# A nanobody interface on amidotransferase subunit B

A phenylalanine set in a helix, with an aspartate and an arginine just before it in the chain, marked the site studied here. The target was aspartyl/glutamyl-tRNA(Asn/Gln) amidotransferase subunit B from a Bacillota bacterium, possibly a single domain of it, and the binder was a 124-residue nanobody. Every structure and effect described here was computed, and none rests on a binding measurement.

Target sequence: MLSEGGNPKDIASKLGYALINDDSEIVKFVNEVLDANPQSIVDFKGGKDRAFGFLVGQVMKASHGKVNPALTSKILMEELKRR

Starting nanobody: QVQLVESGGGLVQAGGSLKVSCAASGRTRFIFLMAWFRQAPGKEREFVSGIDDDGSTHYADSVKGRFTISRDNTKNTVSLQMDSLKPEDTAVYYCAAADYYDDDIEALFIYAYWGQGTQVTVSS

Folding the sequences together gives this model.
């Protein structure tokens, strides 16, 4: 979710669609991606920061770009900590 | 949980130069792409320049050869040196950051974090 400094109305209007902002729906995408990518979880926990970016990218791909990227990153971090 | 703060905007004469800077704070470890966008009144926000975590740079055609993006990872700062400024460059300049890399670096939706913007005004 953008800060007050951003203009989320303009961003959504330019994209021509509504982003998914429902935490429970994003959690499902995140866990599907984590379940499919166990080596990336190992890499992330071993300190390879680019594994996090890869996992975010996989969630964006799985959701066809419809999930809110800031919320996705937050939820991905939380779910990684649970594993 | 990344905050971006722009600075360095102002008023400059056509043909002049200006440098804007963006300082990132918070959870900056996972920022893989930083970019500048700009928005003039009544126009859509448009990509200006981007820099990824390996230092690769990208520019909109309208600014190539005039603008130079640079990144100081030790200070989590991205700067945009703007030379040969034209009245058409007048806009609010926004810093943006992404938690992942996407080939469509000009797409607004990939950028999770945005600053509040800094005004650049180029007078004739």

Residues were numbered sequentially along each chain, without an antibody numbering scheme. In the starting model, CDR1 placed F30 against target F52, the helical phenylalanine, and against F44, D49 and M77. Binder R29 and D53 formed salt bridges with target D49 and R50, respectively. From CDR3, Y100 lay along the target helix between G53 and M60, and D99 hydrogen-bonded to target S73.

Each mutant of the nanobody was made from and compared with the reference, meaning the best design up to that point. Changes were carried forward only where stated.

## The salt bridges and neighboring aromatic residues

D53W/F109W was predicted to bind about as well as the starting design, which remained the reference. In CDR2, tryptophan replaced the salt bridge to target R50 with packing against the same arginine. In CDR3, F109 had rested on target M60, whereas W109 reached L15 and Y17. The salt bridge thus seemed replaceable in this setting, although a loss at one position could have masked a gain at the other.

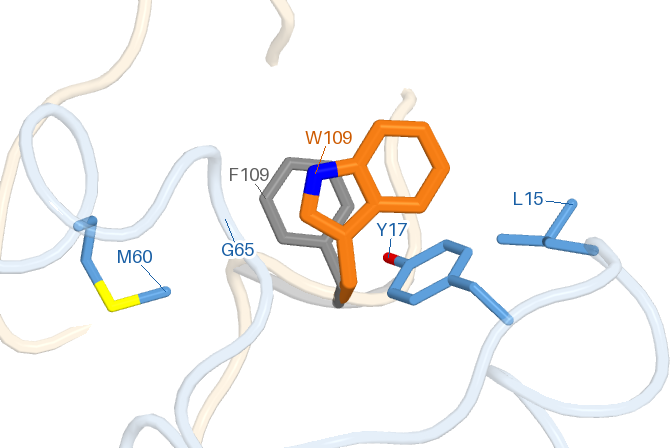
Binder F109W is shown with the old side chain in gray, the new one in orange and target L15, Y17, M60 and G65 in blue. In every panel, a dashed line is a polar contact in that particular model; a bond that most other predictions lack is treated as absent in the text.

D53W/I110F was disfavored by the calculation. It again removed the charge paired with target R50, and it enlarged a CDR3 residue that had only grazed target P69. The mutant could not be placed reliably on the target. The earlier tolerance of D53W cast some suspicion on I110F, but neither change was tested alone.

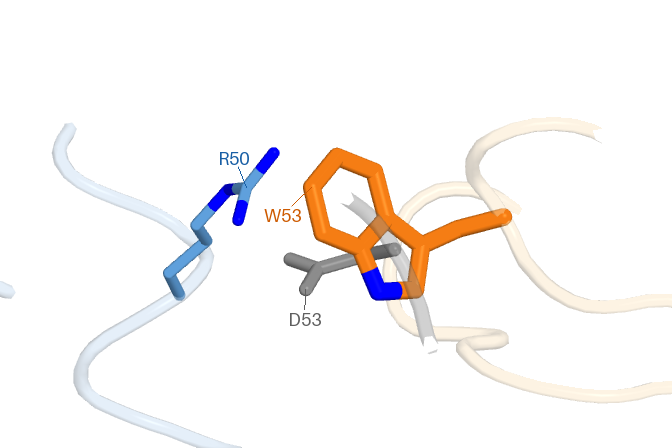
Binder D53W is shown beside target R50.

R27K/Y100F was predicted to bind worse. R27 in CDR1 had sat near the like charge of target K81, and lysine kept that positive charge. Phenylalanine preserved the ring that Y100 had laid over target G53, V56, G57 and M60, dropping only the hydroxyl. No dependable pose emerged, and the old contacts did not explain the cost of two such conservative changes.

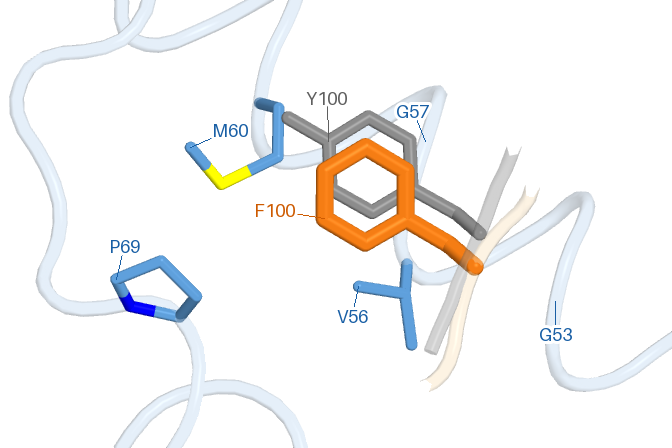
Binder Y100F is shown with target G53, V56, G57, M60 and P69.

R29P/F30S, in CDR1, was also disfavored. Proline removed the charge that had paired with target D49 and restricted the backbone, while serine put a small polar group where a ring had packed against target F44, D49, F52 and M77. Either loss could have mattered, and the mutant's position on the target was uncertain.

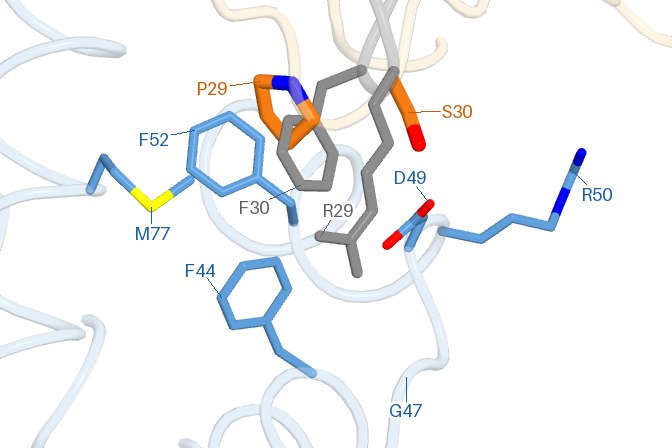
Binder R29P/F30S is shown with target F44, G47, D49, R50, F52 and M77.

F30V alone was predicted to bind worse, and it gave no reliable pose. Valine is hydrophobic, but it is short and branches close to the backbone. The result suggested that the patch formed by target F44, F52 and M77 needed the reach or flat face of a ring as well as a nonpolar partner.

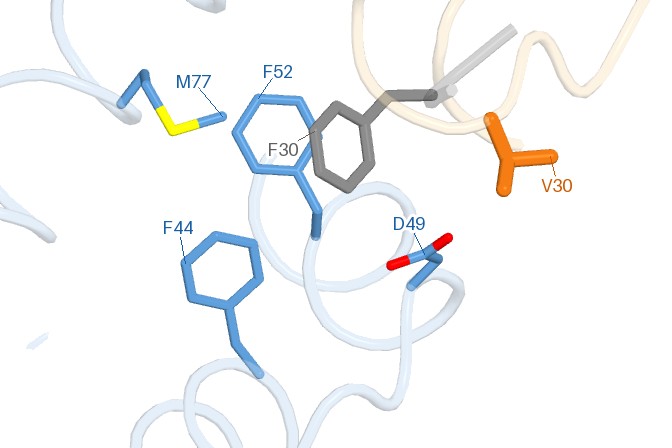
Binder F30V is laid onto the earlier design's pose, with target F44, D49, F52 and M77.

## CDR3 and the helix bearing target A70 and S73

For D99L/Y111L, predicted binding was worse than for the reference. Leucine could not make the hydrogen bond that D99 had formed with target S73. Y111 had hardly touched target L2, although its ring might have helped to shape CDR3. Without a trustworthy model of the complex, these possibilities could not be separated.

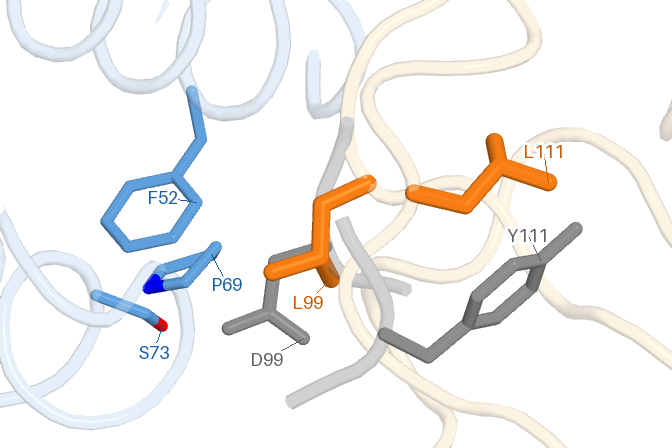
Binder D99L/Y111L is shown with target F52, P69 and S73.

L108K/Y113F was disfavored by the calculation. L108 had made no consistent contact with the target, and Y113 had only brushed target A70 and S73. The mutant added a charge at one position and lost a hydroxyl at the other. Its pose was unresolved, and such faint prior contacts offered little explanation.

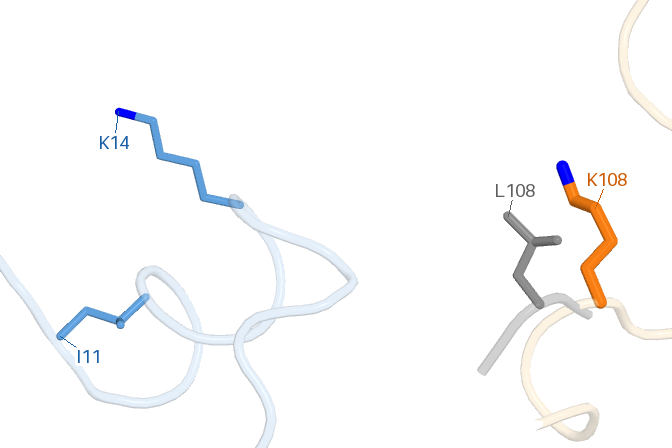
Binder L108K is shown near target I11 and K14.

Y113W was predicted to bind better and became the reference. Where tyrosine had made glancing contact with target A70 and S73, the larger indole packed against A70. The nanobody shifted on the target, and binder D99 gained contact with target V56. An alanine leaves room on a helix surface for a broad ring, which plausibly accounted for the gain, together with the adjusted pose.

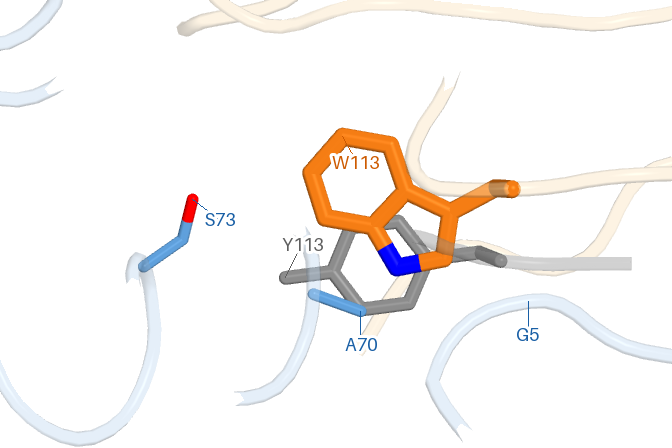
Binder Y113W is shown with target G5, A70 and S73.

## The surface from target F44 to P69

F30G, made on the Y113W reference, was predicted to bind far worse. Glycine removed the entire side chain that had met target F44, D49, F52 and M77, and no convincing pose was found. As with valine, lost packing was the likely cause, perhaps compounded here by a more flexible CDR1.

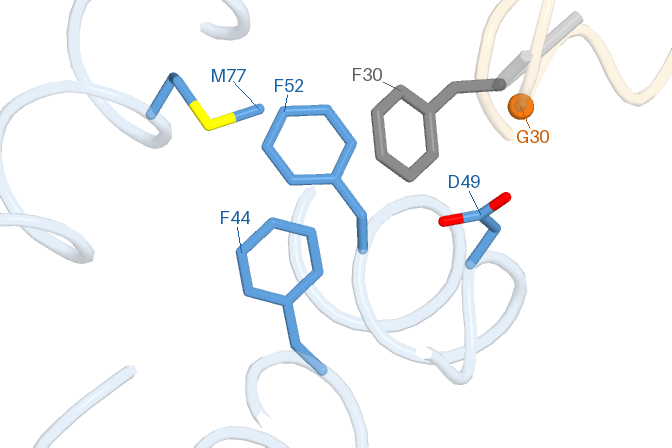
Binder F30G is shown with target F44, D49, F52 and M77.

D53N/D99W was strongly disfavored. Asparagine neutralized the partner of target R50, and tryptophan replaced a small residue that had touched target V56 and hydrogen-bonded to S73. The complex could not be modelled with confidence. Because an earlier mutant had lost the same salt bridge at no net cost, crowding at position 99 seemed the likelier cause, although it was not isolated.

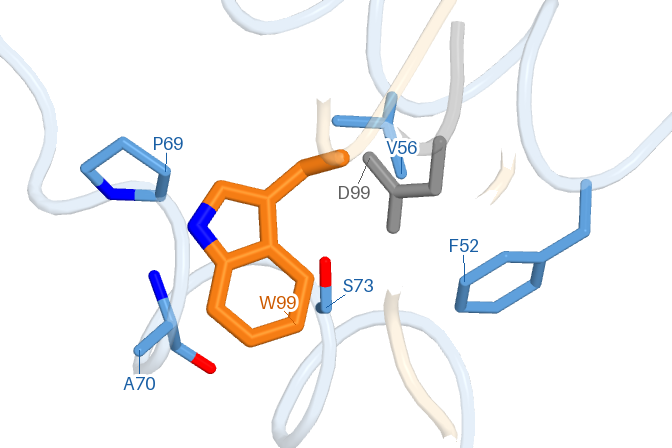
Binder D99W is shown with target F52, V56, P69, A70 and S73.

D99S/Y100H left predicted binding essentially unchanged and was not carried forward. Although the pose moved, serine kept the hydrogen bond to target S73, giving up the packing on V56. Histidine covered target G53, V56, G57 and M60 as tyrosine had. Position 99 apparently did not require a negative charge, and the flat helix face left by the glycines seemed to accept more than one kind of ring.

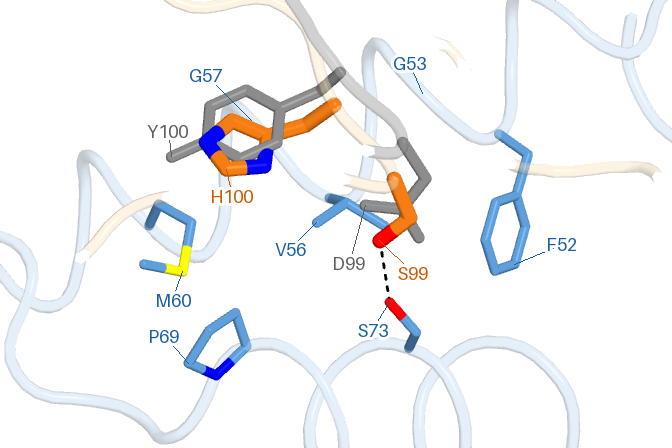
Binder D99S/Y100H is shown with target F52, G53, V56, G57, M60, P69 and S73.

F32T/F109K was predicted to bind far better, and both changes joined Y113W in the reference. Beforehand, F32 in CDR1 had packed against target R50 and F109 against target G65. Afterward, T32 had no persistent target contact and K109 only grazed target P69, but the nanobody repositioned and W113 gained packing on target S73. The direct contacts of the new side chains did not explain so large a gain. Removing one or both bulky rings may have let the rest of the interface settle, though neither change could be credited alone.

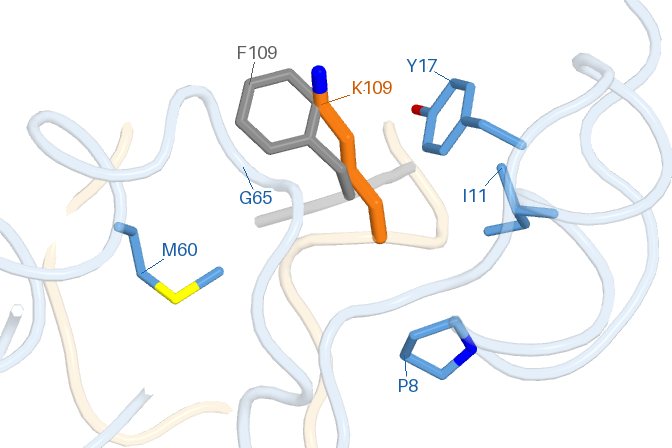
Binder F109K is shown with target P8, I11, Y17, M60 and G65.

D99V/Y100F was favored by the calculation and was carried forward in turn. Valine exchanged the hydrogen bond to target S73 and the contact with V56 for packing on F52, P69 and S73. F100 kept target V56, G57 and M60, leaving G53 and reaching P69. The pose shifted, and binder W113 lost its packing on target S73.

A less polar pair probably suited this largely nonpolar surface, since burying a carboxylate or hydroxyl costs interactions with water. However, Y100F and the similarly hydrophobic D99L had each appeared in a disfavored mutant, so the benefit may have depended on valine's compact shape or on the accompanying changes.

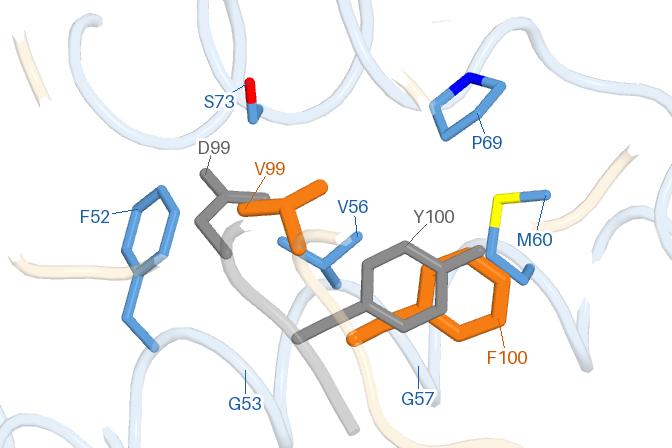
Binder D99V/Y100F is shown with target F52, G53, V56, G57, M60, P69 and S73.

## CDR1 and the CDR3 residues facing target M60 and L15

R29H was predicted to bind worse than this reference. Arginine had both packed against target D49 and formed a salt bridge with it, whereas histidine scarcely reached it. Binder R27 also lost its contact with target M77. Histidine is shorter and mostly uncharged at neutral pH, so this single change pointed to a need for arginine's length, its charge or both.

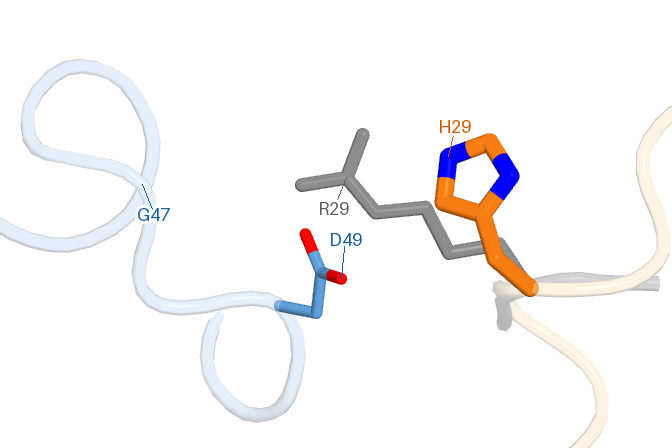
Binder R29H is shown with target G47 and D49.

With F30I/F100L, predicted binding was far worse. I30 still touched target D49 and F52 but no longer reached F44 or M77, and L100 kept no stable contact where the ring had covered target V56, G57, M60 and P69. As the pose moved, binder R27 left target M77, V99 left target S73, and Y101 lost a hydrogen bond to target R50. Branched aliphatic side chains appeared to be poor substitutes for the rings, although the share of each change was unknown.

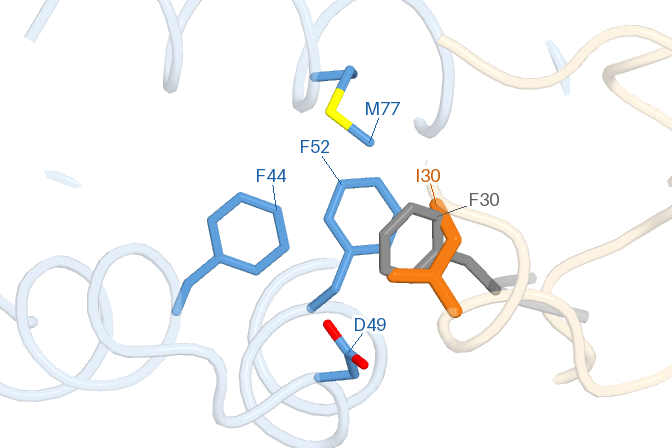
Binder F30I is shown with target F44, D49, F52 and M77.

F30M was strongly disfavored by the calculation and yielded no credible pose. Methionine is long and nonpolar, but it is also flexible and lacks an aromatic face. Together with the serine, valine, glycine and isoleucine mutants, it supported the inference that a rigid ring fitted best against target F44, F52 and M77.

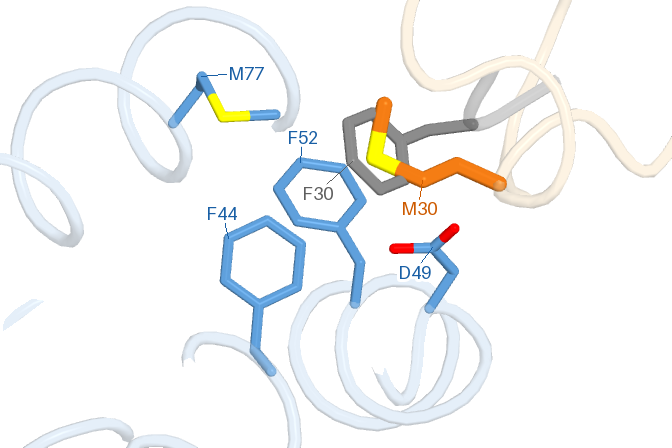
Binder F30M is shown with target F44, D49, F52 and M77.

T32S was predicted to bind far worse, although it removed only a methyl group. Threonine had just brushed target G53 and serine made no lasting contact, so direct packing could hardly account for the loss. The pose shifted, however: binder V99 moved from target F52 and S73 to V56, and F100 moved from target P69 to G53. Threonine's branched side chain may have supported the loop arrangement that seated CDR3.

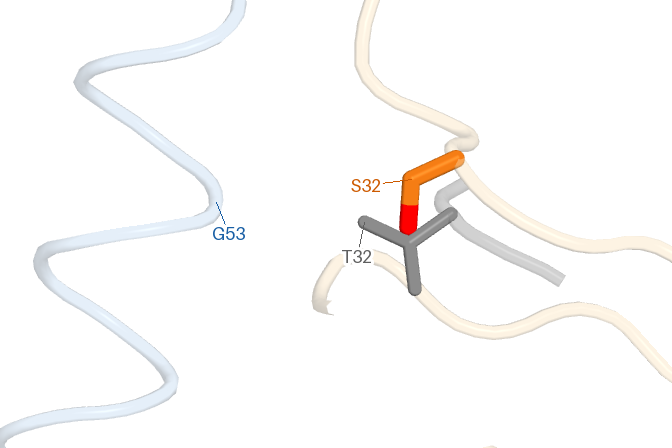
Binder T32S is shown beside target G53.

R29I/L108Q was heavily disfavored, and its placement on the target was uncertain. Isoleucine could not form the salt bridge to target D49, and polar glutamine replaced a leucine that by now packed against target L15. The loss agreed with the result for R29H, but the change in CDR3 could also have contributed.

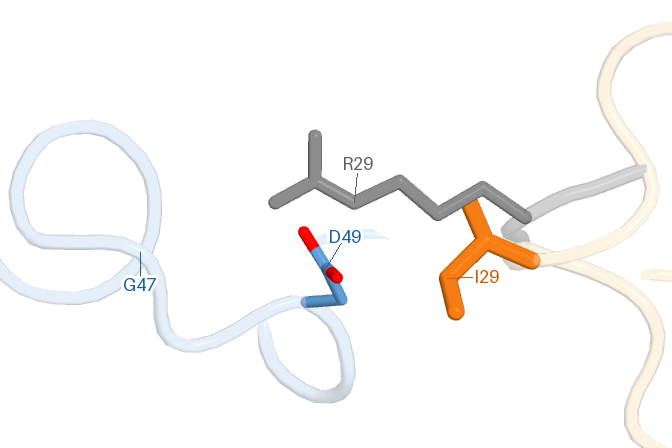
Binder R29I is shown with target G47 and D49.

T32D/L108V was predicted to bind far worse. Aspartate made no steady contact where threonine had grazed target G53, and the shorter valine lost the packing on target L15. In the altered pose, binder V99 traded target S73 for V56, F100 lost target P69, and R27 lost target M77. The resemblance to T32S suggested that position 32 was again involved, although its effect could not be separated from that of L108V.

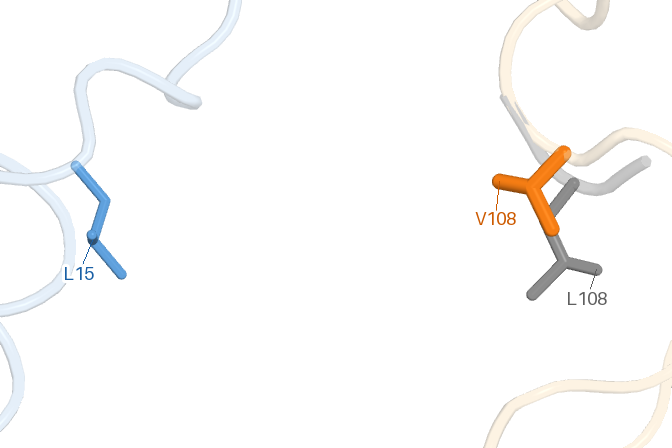
Binder L108V is shown beside target L15.

## The interface as a whole

The best design overall carried F32T/D99V/Y100F/F109K/Y113W. It was predicted to bind far better than the starting nanobody, and its interface was modelled with confidence.

Final nanobody: QVQLVESGGGLVQAGGSLKVSCAASGRTRFITLMAWFRQAPGKEREFVSGIDDDGSTHYADSVKGRFTISRDNTKNTVSLQMDSLKPEDTAVYYCAAAVFYDDDIEALKIYAWWGQGTQVTVSS

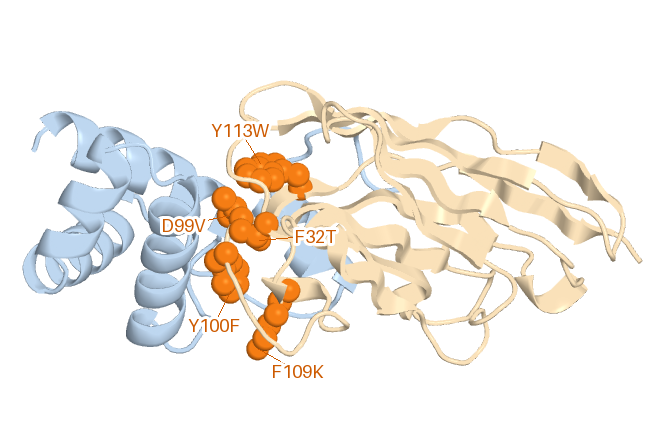
The whole final complex is shown with the target in pale blue, the binder in pale orange and the side chains that differ from the start as orange spheres.

The predictions favored a binder that covered the target's nonpolar helical surfaces with rings and compact hydrophobic groups. The clearest preference was for phenylalanine at binder position 30, against target F44, F52 and M77. In CDR3, the favored arrangement paired valine at 99, on target F52 and P69, with a ring at 100, over target V56, G57 and M60. Tryptophan at 113 covered target A70. Around this core, binder L108, K109, A112 and framework W114 rested on target L15, Y17, P69 and I11, respectively, although their individual contributions were not established.

Among the polar contacts, the calculation preferred arginine at 29 opposite target D49. Target R50 was met by binder D53 and Y101, with weaker evidence that its salt bridge was needed. Threonine was preferred at 32 despite making almost no contact, probably through an effect on the pose. On these predictions, the changes to avoid were removing the ring at 30, replacing the arginine at 29 and trimming the threonine at 32 to serine. Paired changes also argued, less directly, against aspartate at 32, a bulky residue at 99, leucine at 100 and a shorter or polar residue at 108.